# Substitutions in a minibinder against a Lachnospiraceae SHOCT domain-containing protein

Target, a SHOCT domain-containing protein from Lachnospiraceae: MNLLEKIALSAKDVGTTVCTTVKEHGEFANIKLKQLAAERELNELYQKIGKRYVDFVRNGELIETFDVEDLLDEIDPIIDKYETFKREYSKQQAYVRDVYDEKERIKAKREYEKAKEHLAKALEMGILSRDEYEEKIERAKSKVDYFDEIRKIKMQRMLGLITKSEYDEKIKKVLDRNKQKETNDDI

Starting minibinder: DESEELLEFFLEVAEELIKILKENGDDEKAEKIIRMVDQNIPEMKENGDPDDIGWLFPALYELLDQ

Folding the sequences together gives this model.
Amino acid sequence: MNLLEKIALSAKDVGTTVCTTVKEHGEFANIKLKQLAAERELNELYQKIGKRYVDFVRNGELIETFDVEDLLDEIDPIIDKYETFKREYSKQQAYVRDVYDEKERIKAKREYEKAKEHLAKALEMGILSRDEYEEKIERAKSKVDYFDEIRKIKMQRMLGLITKSEYDEKIKKVLDRNKQKETNDDI
Amino acid sequence: DESEELLEFFLEVAEELIKILKENGDDEKAEKIIRMVDQNIPEMKENGDPDDIGWLFPALYELLDQ
């Protein structure tokens, strides 16, 4: 089953995390693939025009006129399709960038609220000391407070701009920042 | 499991994009995607969850726009 068929099938199947993610990113990727496929078709036709022109120039006594109207007729609808997919891609790109980040921010806040409930229960049950509780709650809060910075570091790692070791070090510094801030402020 | 299915889907998307980018003569962009895939896939196979694997798609889109 090729990618386009998988995307079409996932659009009909809802109710699982994998199917939802495939639908969201599959539709976006499908637009880009269609844009690039239209571009390939255009390039092939442009090459045919170029070859026909060279043949016309080099064989002037055998070829009376340079005529490419048949190729231009094929090209016109493909240009329209290409421009349509290019515009749709740009719209979806802006959507994915803004909405995906906001969805992840909301998720981080929900995860923090869940962590607060679990840590508070662990403190009440005596599993954690007050000091352990305060340390863990502050570290959990840092993931929300510094969400934008953590997200940028994660993107740098995924793009290969930093190593795994550099990623781990940068994340640790961010997550420990409030602990360092409290120490410095008390001096 | 969900992580393996999502990672397989990402790889299929990346492969199709790499193929058509090379066919269009955009070898530089194709190589950027190949490098990003090679750097991330081993880690995601070992420790990736569906949410982390999902972030590969925004990274892919970022490379396409360069």

All structures and binding effects described here are computational predictions rather than measurements.

## Round 1: p.Glu43Ser

Glu43, in binder helix 2, forms salt bridges with target Arg157 and Lys164. The serine variant performs on a par with the starting design in silico, so the start remains the incumbent. Ser43 only grazes Lys164, suggesting that these ion pairs are dispensable.

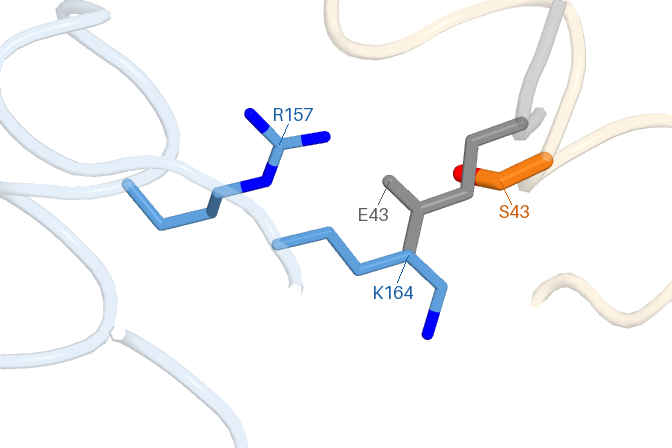
p.Glu43Ser near target Arg157 and Lys164, with the old side chain gray, the new one orange and target residues blue. Each close-up shows one of several predicted models, with close polar atoms joined by dashes; the discussion ignores those that don't recur across predictions.

## Round 2: p.Gln39Ser

Gln39, also in binder helix 2, lightly brushes target Arg157 and Gly160. Shortening it makes no appreciable predicted difference, and the incumbent stays. Ser39 retains faint contact with Gly160; there was probably little to lose.

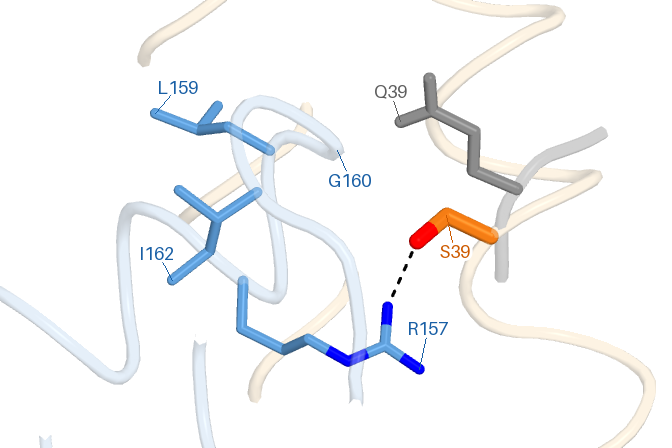
p.Gln39Ser beside target Arg157 and Gly160.

## Round 3: p.Phe57Ser + p.Ala59Ile

In binder helix 3, Phe57 rests against target His25, while Ala59 just reaches target Met155, Met158 and Leu159. The pair underperforms in silico and is discarded. Ser57 still meets His25 and Ile59 engages all three nonpolar residues, but binder Tyr61 loses its hydrogen bond to the His25 backbone. Either the missing ring or crowding by isoleucine could be responsible.

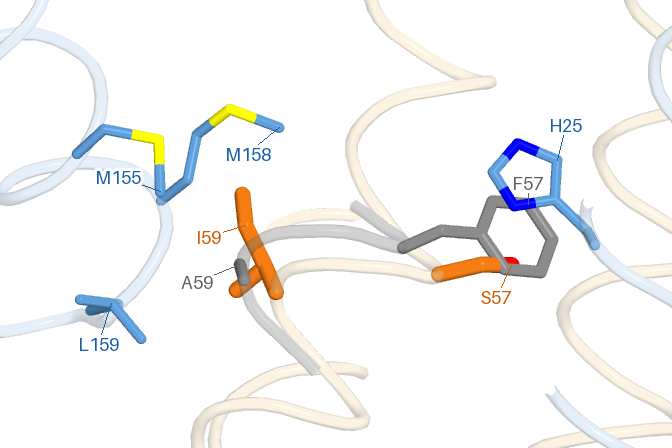
p.Phe57Ser + p.Ala59Ile with target His25, Met155, Met158 and Leu159.

## Round 4: p.Gly54Thr + p.Trp55Ile + p.Leu64Lys

Along binder helix 3, Gly54 skims target His25 and Tyr100, Trp55 lies against Tyr100, Glu104, Arg151, Met155 and Met158, and Leu64 contacts Lys32. This variant underperforms severely in silico and is dropped. It has no reliably modelled binding arrangement. Losing a broad aromatic surface and placing lysine beside Lys32 are plausible liabilities, but the substitutions cannot be judged separately.

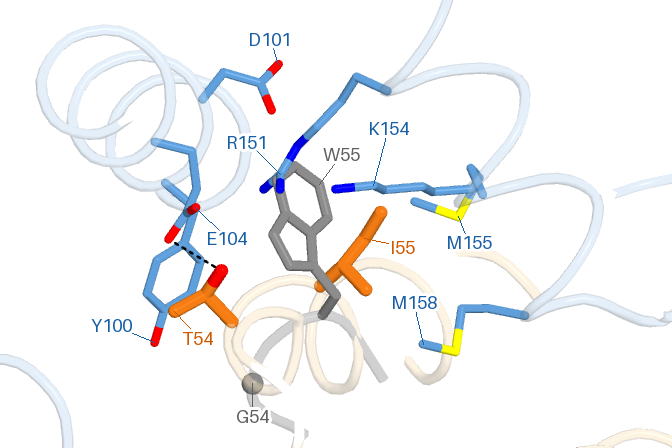
p.Gly54Thr + p.Trp55Ile near target Tyr100, Glu104, Arg151, Met155 and Met158.

## Round 5: p.Asp51Ser

Asp51 of binder helix 3 pairs with target Lys107. In silico, the variant matches the incumbent, which is retained. Ser51 makes only glancing contact with target Tyr100, Glu104 and Lys107. The lost salt bridge may be worth little because water competes for exposed charges.

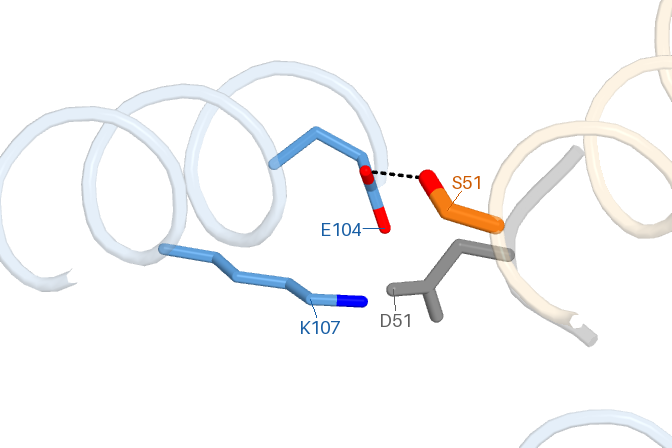
p.Asp51Ser near target Glu104 and Lys107.

## Round 6: p.Asp52Lys

The neighbouring binder residue, Asp52, forms a salt bridge with target Lys154. Reversing its charge leaves predicted performance essentially level, and the substitution is not kept. Lys52 merely brushes target Met158; its flexibility may let it avoid Lys154.

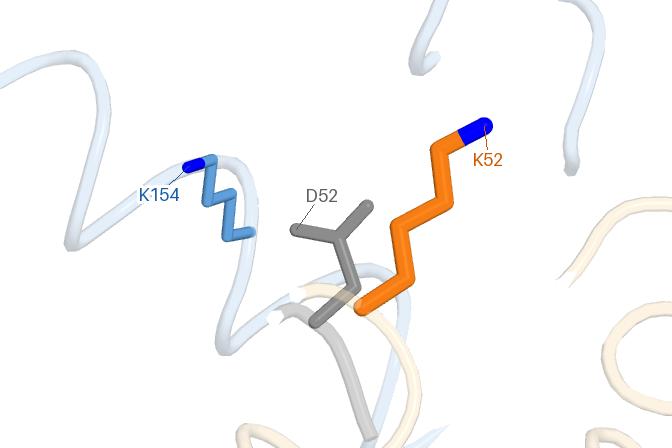
p.Asp52Lys beside target Lys154.

## Round 7: p.Asn40Asp + p.Glu43Arg

Binder Asn40 sits against target Met158 and hydrogen-bonds to its backbone, while Glu43 pairs with target Arg157 and Lys164. Together the substitutions underperform in silico and are rejected. Asp40 loses the hydrogen bond, Arg43 approaches the like-charged Arg157, and binder Trp55 parts from Met158. Since serine is tolerated at 43, repulsion or the disturbed contacts with Met158 are likelier causes than the missing salt bridges.

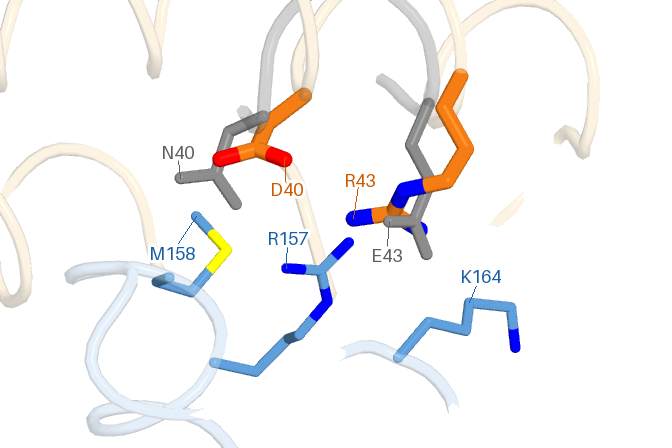
p.Asn40Asp + p.Glu43Arg with target Arg157, Met158 and Lys164.

## Round 8: p.Gly54Asp

Binder Gly54 has only marginal contact with target His25 and Tyr100. The aspartate variant outperforms the starting design in silico and becomes the incumbent. Asp54 settles against Tyr100 and hydrogen-bonds to it through its own backbone, although it also lies near the like-charged target Glu104. Added contact and a helix stiffened by replacing glycine may explain the gain.

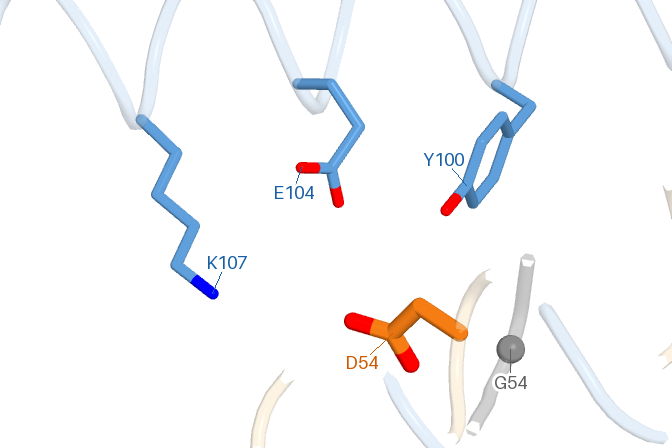
p.Gly54Asp near target Tyr100, Glu104 and Lys107.

## Round 9: p.Phe57His + p.Pro58Lys

In the middle of binder helix 3, Phe57 contacts target His25 and Pro58 contacts target Tyr100. The variant underperforms by a wide margin in silico, leaving the incumbent in place. No dependable complex emerges. A more polar ring and a new charge may suit this partly aromatic surface poorly, though neither is tested alone.

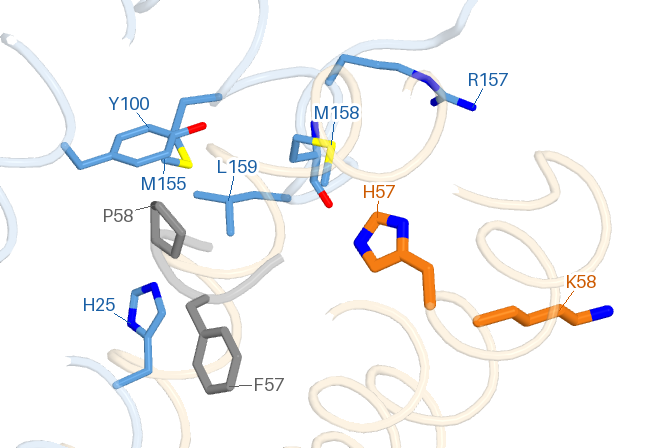
p.Phe57His + p.Pro58Lys, laid onto the earlier design's pose, near target His25 and Tyr100.

## Round 10: p.Ile20Gln + p.Trp55Phe + p.Tyr61Met

Ile20, in binder helix 1, touches target Leu36 and Ala37. In helix 3, Trp55 now lies against target Arg151, Lys154, Met155 and Met158, while Tyr61 contacts Phe28 and hydrogen-bonds to the backbone and side chain of His25. The combination outperforms the incumbent in silico, and all three substitutions carry forward.

Gln20 meets target Leu33, and Phe55 exchanges Arg151 for Tyr100 while keeping the other partners. Met61 gives up the His25 bonds but nestles among target Phe28, Tyr89, Gln92, Gln93 and Val96, with its backbone hydrogen-bonded to Tyr89. Flexible methionine may fit this site better than a rigid ring, but the credit belongs to the set.

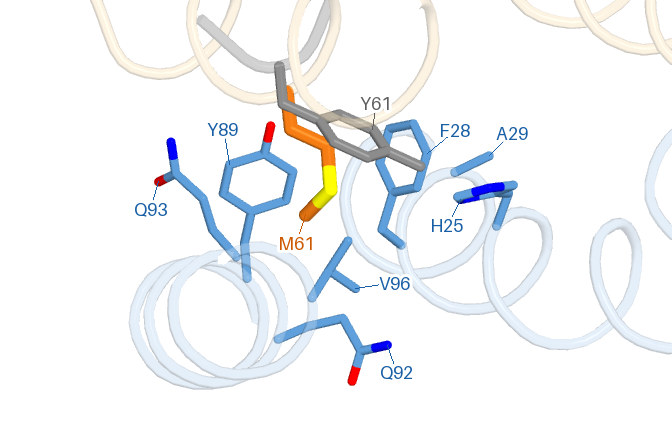
p.Tyr61Met among target Phe28, Tyr89, Gln92, Gln93 and Val96.

## Round 11: p.Leu64Val

Near the end of binder helix 3, Leu64 leans on target Lys32. Valine neither outperforms nor underperforms it in silico, so leucine stays. Val64 preserves the contact, suggesting that a smaller nonpolar group suffices against the lysine's hydrocarbon stem.

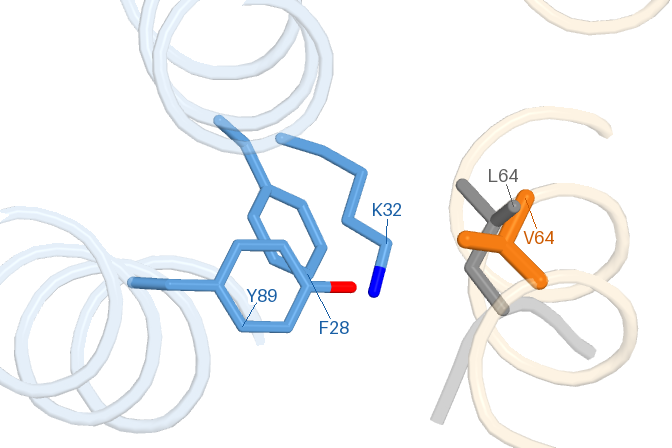
p.Leu64Val with target Phe28, Lys32 and Tyr89.

## Round 12: p.Ala59Ser + p.Asp65Gly

Binder Ala59 lightly touches target Met155, Met158 and Leu159, and Asp65 rests on target Gln93. Predicted performance is about even, and neither substitution is adopted. Ser59 contacts Met158, whereas Gly65 only skims target Tyr89 and Gln93. A small residue appears to fit at 59, and the side chain at 65 may contribute little.

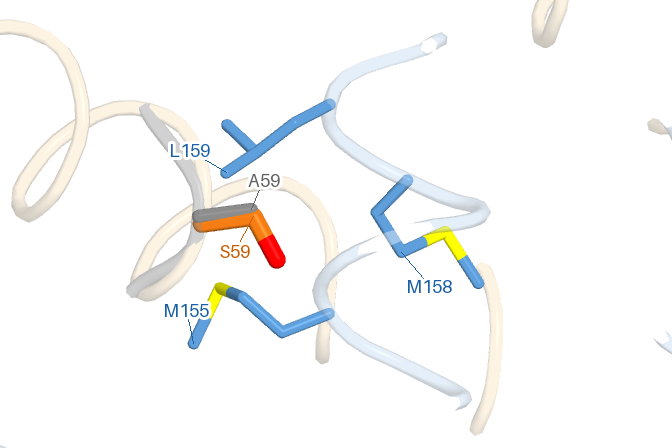
p.Ala59Ser beside target Met155, Met158 and Leu159.

## Round 13: p.Ile18Ala

Ile18, in binder helix 1, has no persistent contact with the target. The alanine variant ties with the incumbent in silico and is set aside. Ala18 likewise stays clear of the target, which probably accounts for the lack of effect.

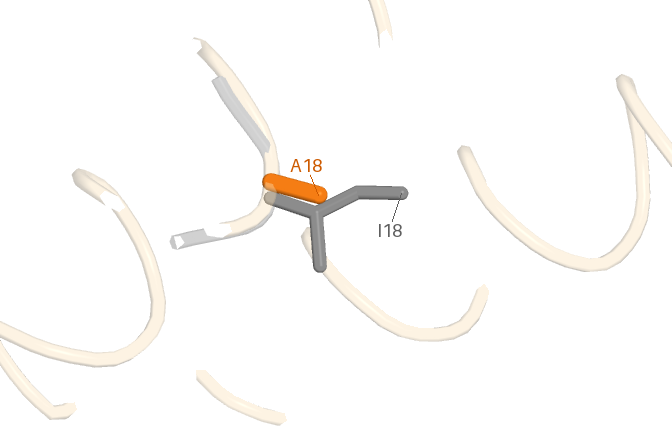
p.Ile18Ala, with no target residue close enough to be drawn.

## Round 14: p.Asp54Met

In the incumbent, binder Asp54 touches target Thr21, hydrogen-bonds to His25 and forms a salt bridge with Lys103. Methionine performs comparably in silico, and aspartate is retained. Met54 makes only slight contact with target Thr21, His25 and Tyr100. The polar interactions thus appear replaceable, consistent with the gain in round 8 coming partly from removing glycine.

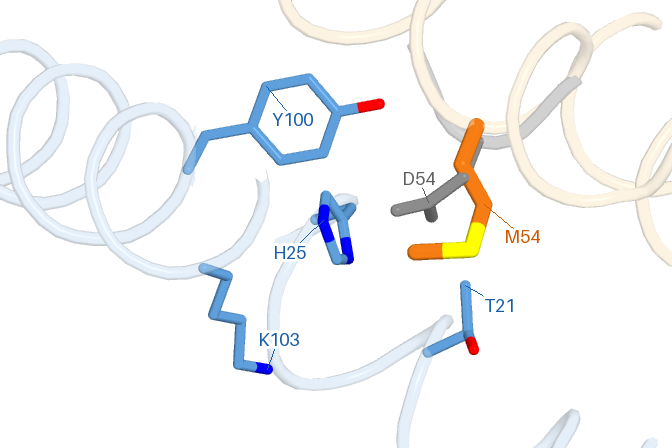
p.Asp54Met near target Thr21, His25, Tyr100 and Lys103.

## Round 15: p.Leu17Arg + p.Phe57Asp + p.Glu62Phe

Leu17 of binder helix 1 lies against target Lys32 and Leu33. In helix 3, Phe57 contacts target His25 and Phe28, and Glu62 pairs with target Arg97. In silico this combination underperforms heavily, and it is abandoned. Its position on the target cannot be modelled with confidence. Introducing charges at two hydrophobic contacts is a likely cause, although losing the Arg97 salt bridge may also matter.

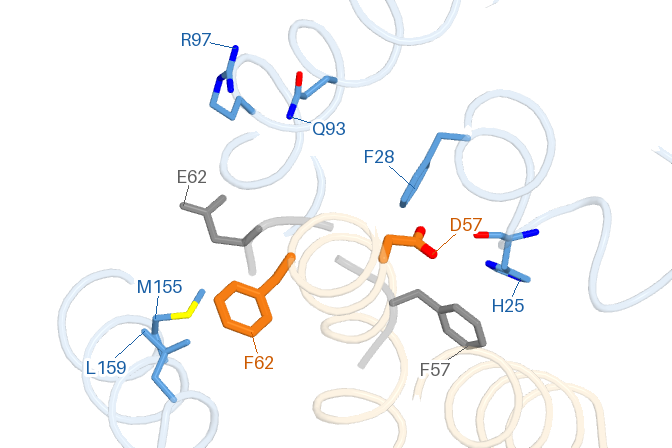
p.Phe57Asp + p.Glu62Phe near target His25, Phe28 and Arg97.

## Round 16: p.Pro50Lys + p.Pro58Met

Pro50, early in binder helix 3, makes no lasting target contact, while Pro58 now only grazes target His25, Val96, Tyr100 and Met155. The double substitution outperforms the incumbent in silico and replaces it. Lys50 remains away from the target, whereas Met58 lies against target Arg97 and Tyr100, and binder Ala59 gains contact with Met155. Methionine offers a longer nonpolar side chain and restores the backbone hydrogen-bond donor that proline lacks. It is the likelier contributor, but an effect of Lys50 cannot be excluded.

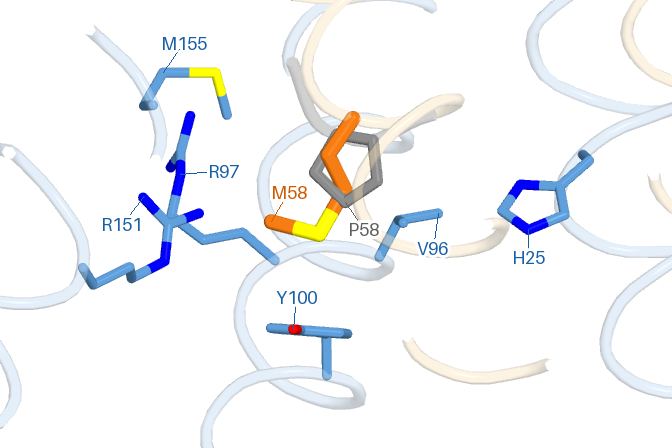
p.Pro58Met among target Val96, Arg97, Tyr100 and Met155.

## Final design

The best design is that of round 16, carrying p.Ile20Gln + p.Pro50Lys + p.Gly54Asp + p.Trp55Phe + p.Pro58Met + p.Tyr61Met. It far outperforms the starting design in silico, and its interface is modelled with confidence.

Final sequence: DESEELLEFFLEVAEELIKQLKENGDDEKAEKIIRMVDQNIPEMKENGDKDDIDFLFMALMELLDQ

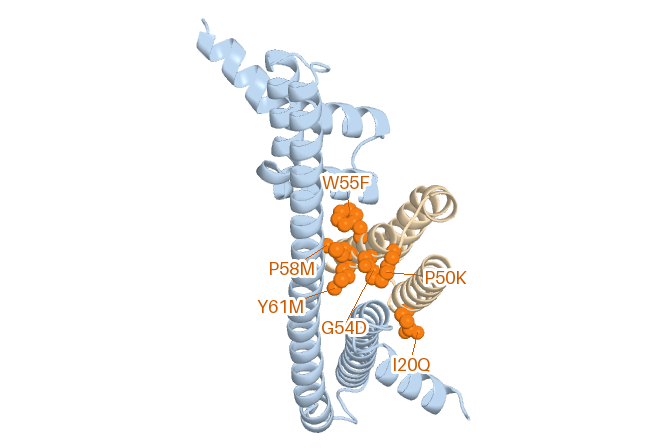
The whole final complex, with the target pale blue, the binder pale orange and side chains that differ from the start as orange spheres.

## What the predictions favor

The predictions favor a largely nonpolar central stretch of binder helix 3. Phe55 covers target Tyr100, Met155 and Met158, Phe57 meets His25 and Phe28, Met58 reaches Arg97 and Tyr100, and Met61 sits among Phe28, Gln93 and Val96. Aromatic rings at 55 and 57 and flexible methionines at 58 and 61 appear suitable, although each was varied only alongside other positions. Aspartate or methionine serves at 54, a small residue at 59, and leucine or valine at 64.

Binder helix 1 adds hydrophobic contacts through Phe9, Val13, Leu17 and Leu21, along the target surface from Val22 to Leu36, and polar ones from Gln20, Glu23 and Asn24 to target Arg40. Most of these positions are untested. In helix 2, Asn40 hydrogen-bonds to the backbone of target Met158 and seems worth preserving.

The salt bridges from binder positions 43, 51 and 52 are individually expendable in the models. The predictions argue against replacing Phe57 with a polar residue, since every variant that does so underperforms. They also caution against charges at binder positions 17, 58 and 64, and against arginine at 43 facing target Arg157, though all these warnings come from combined substitutions.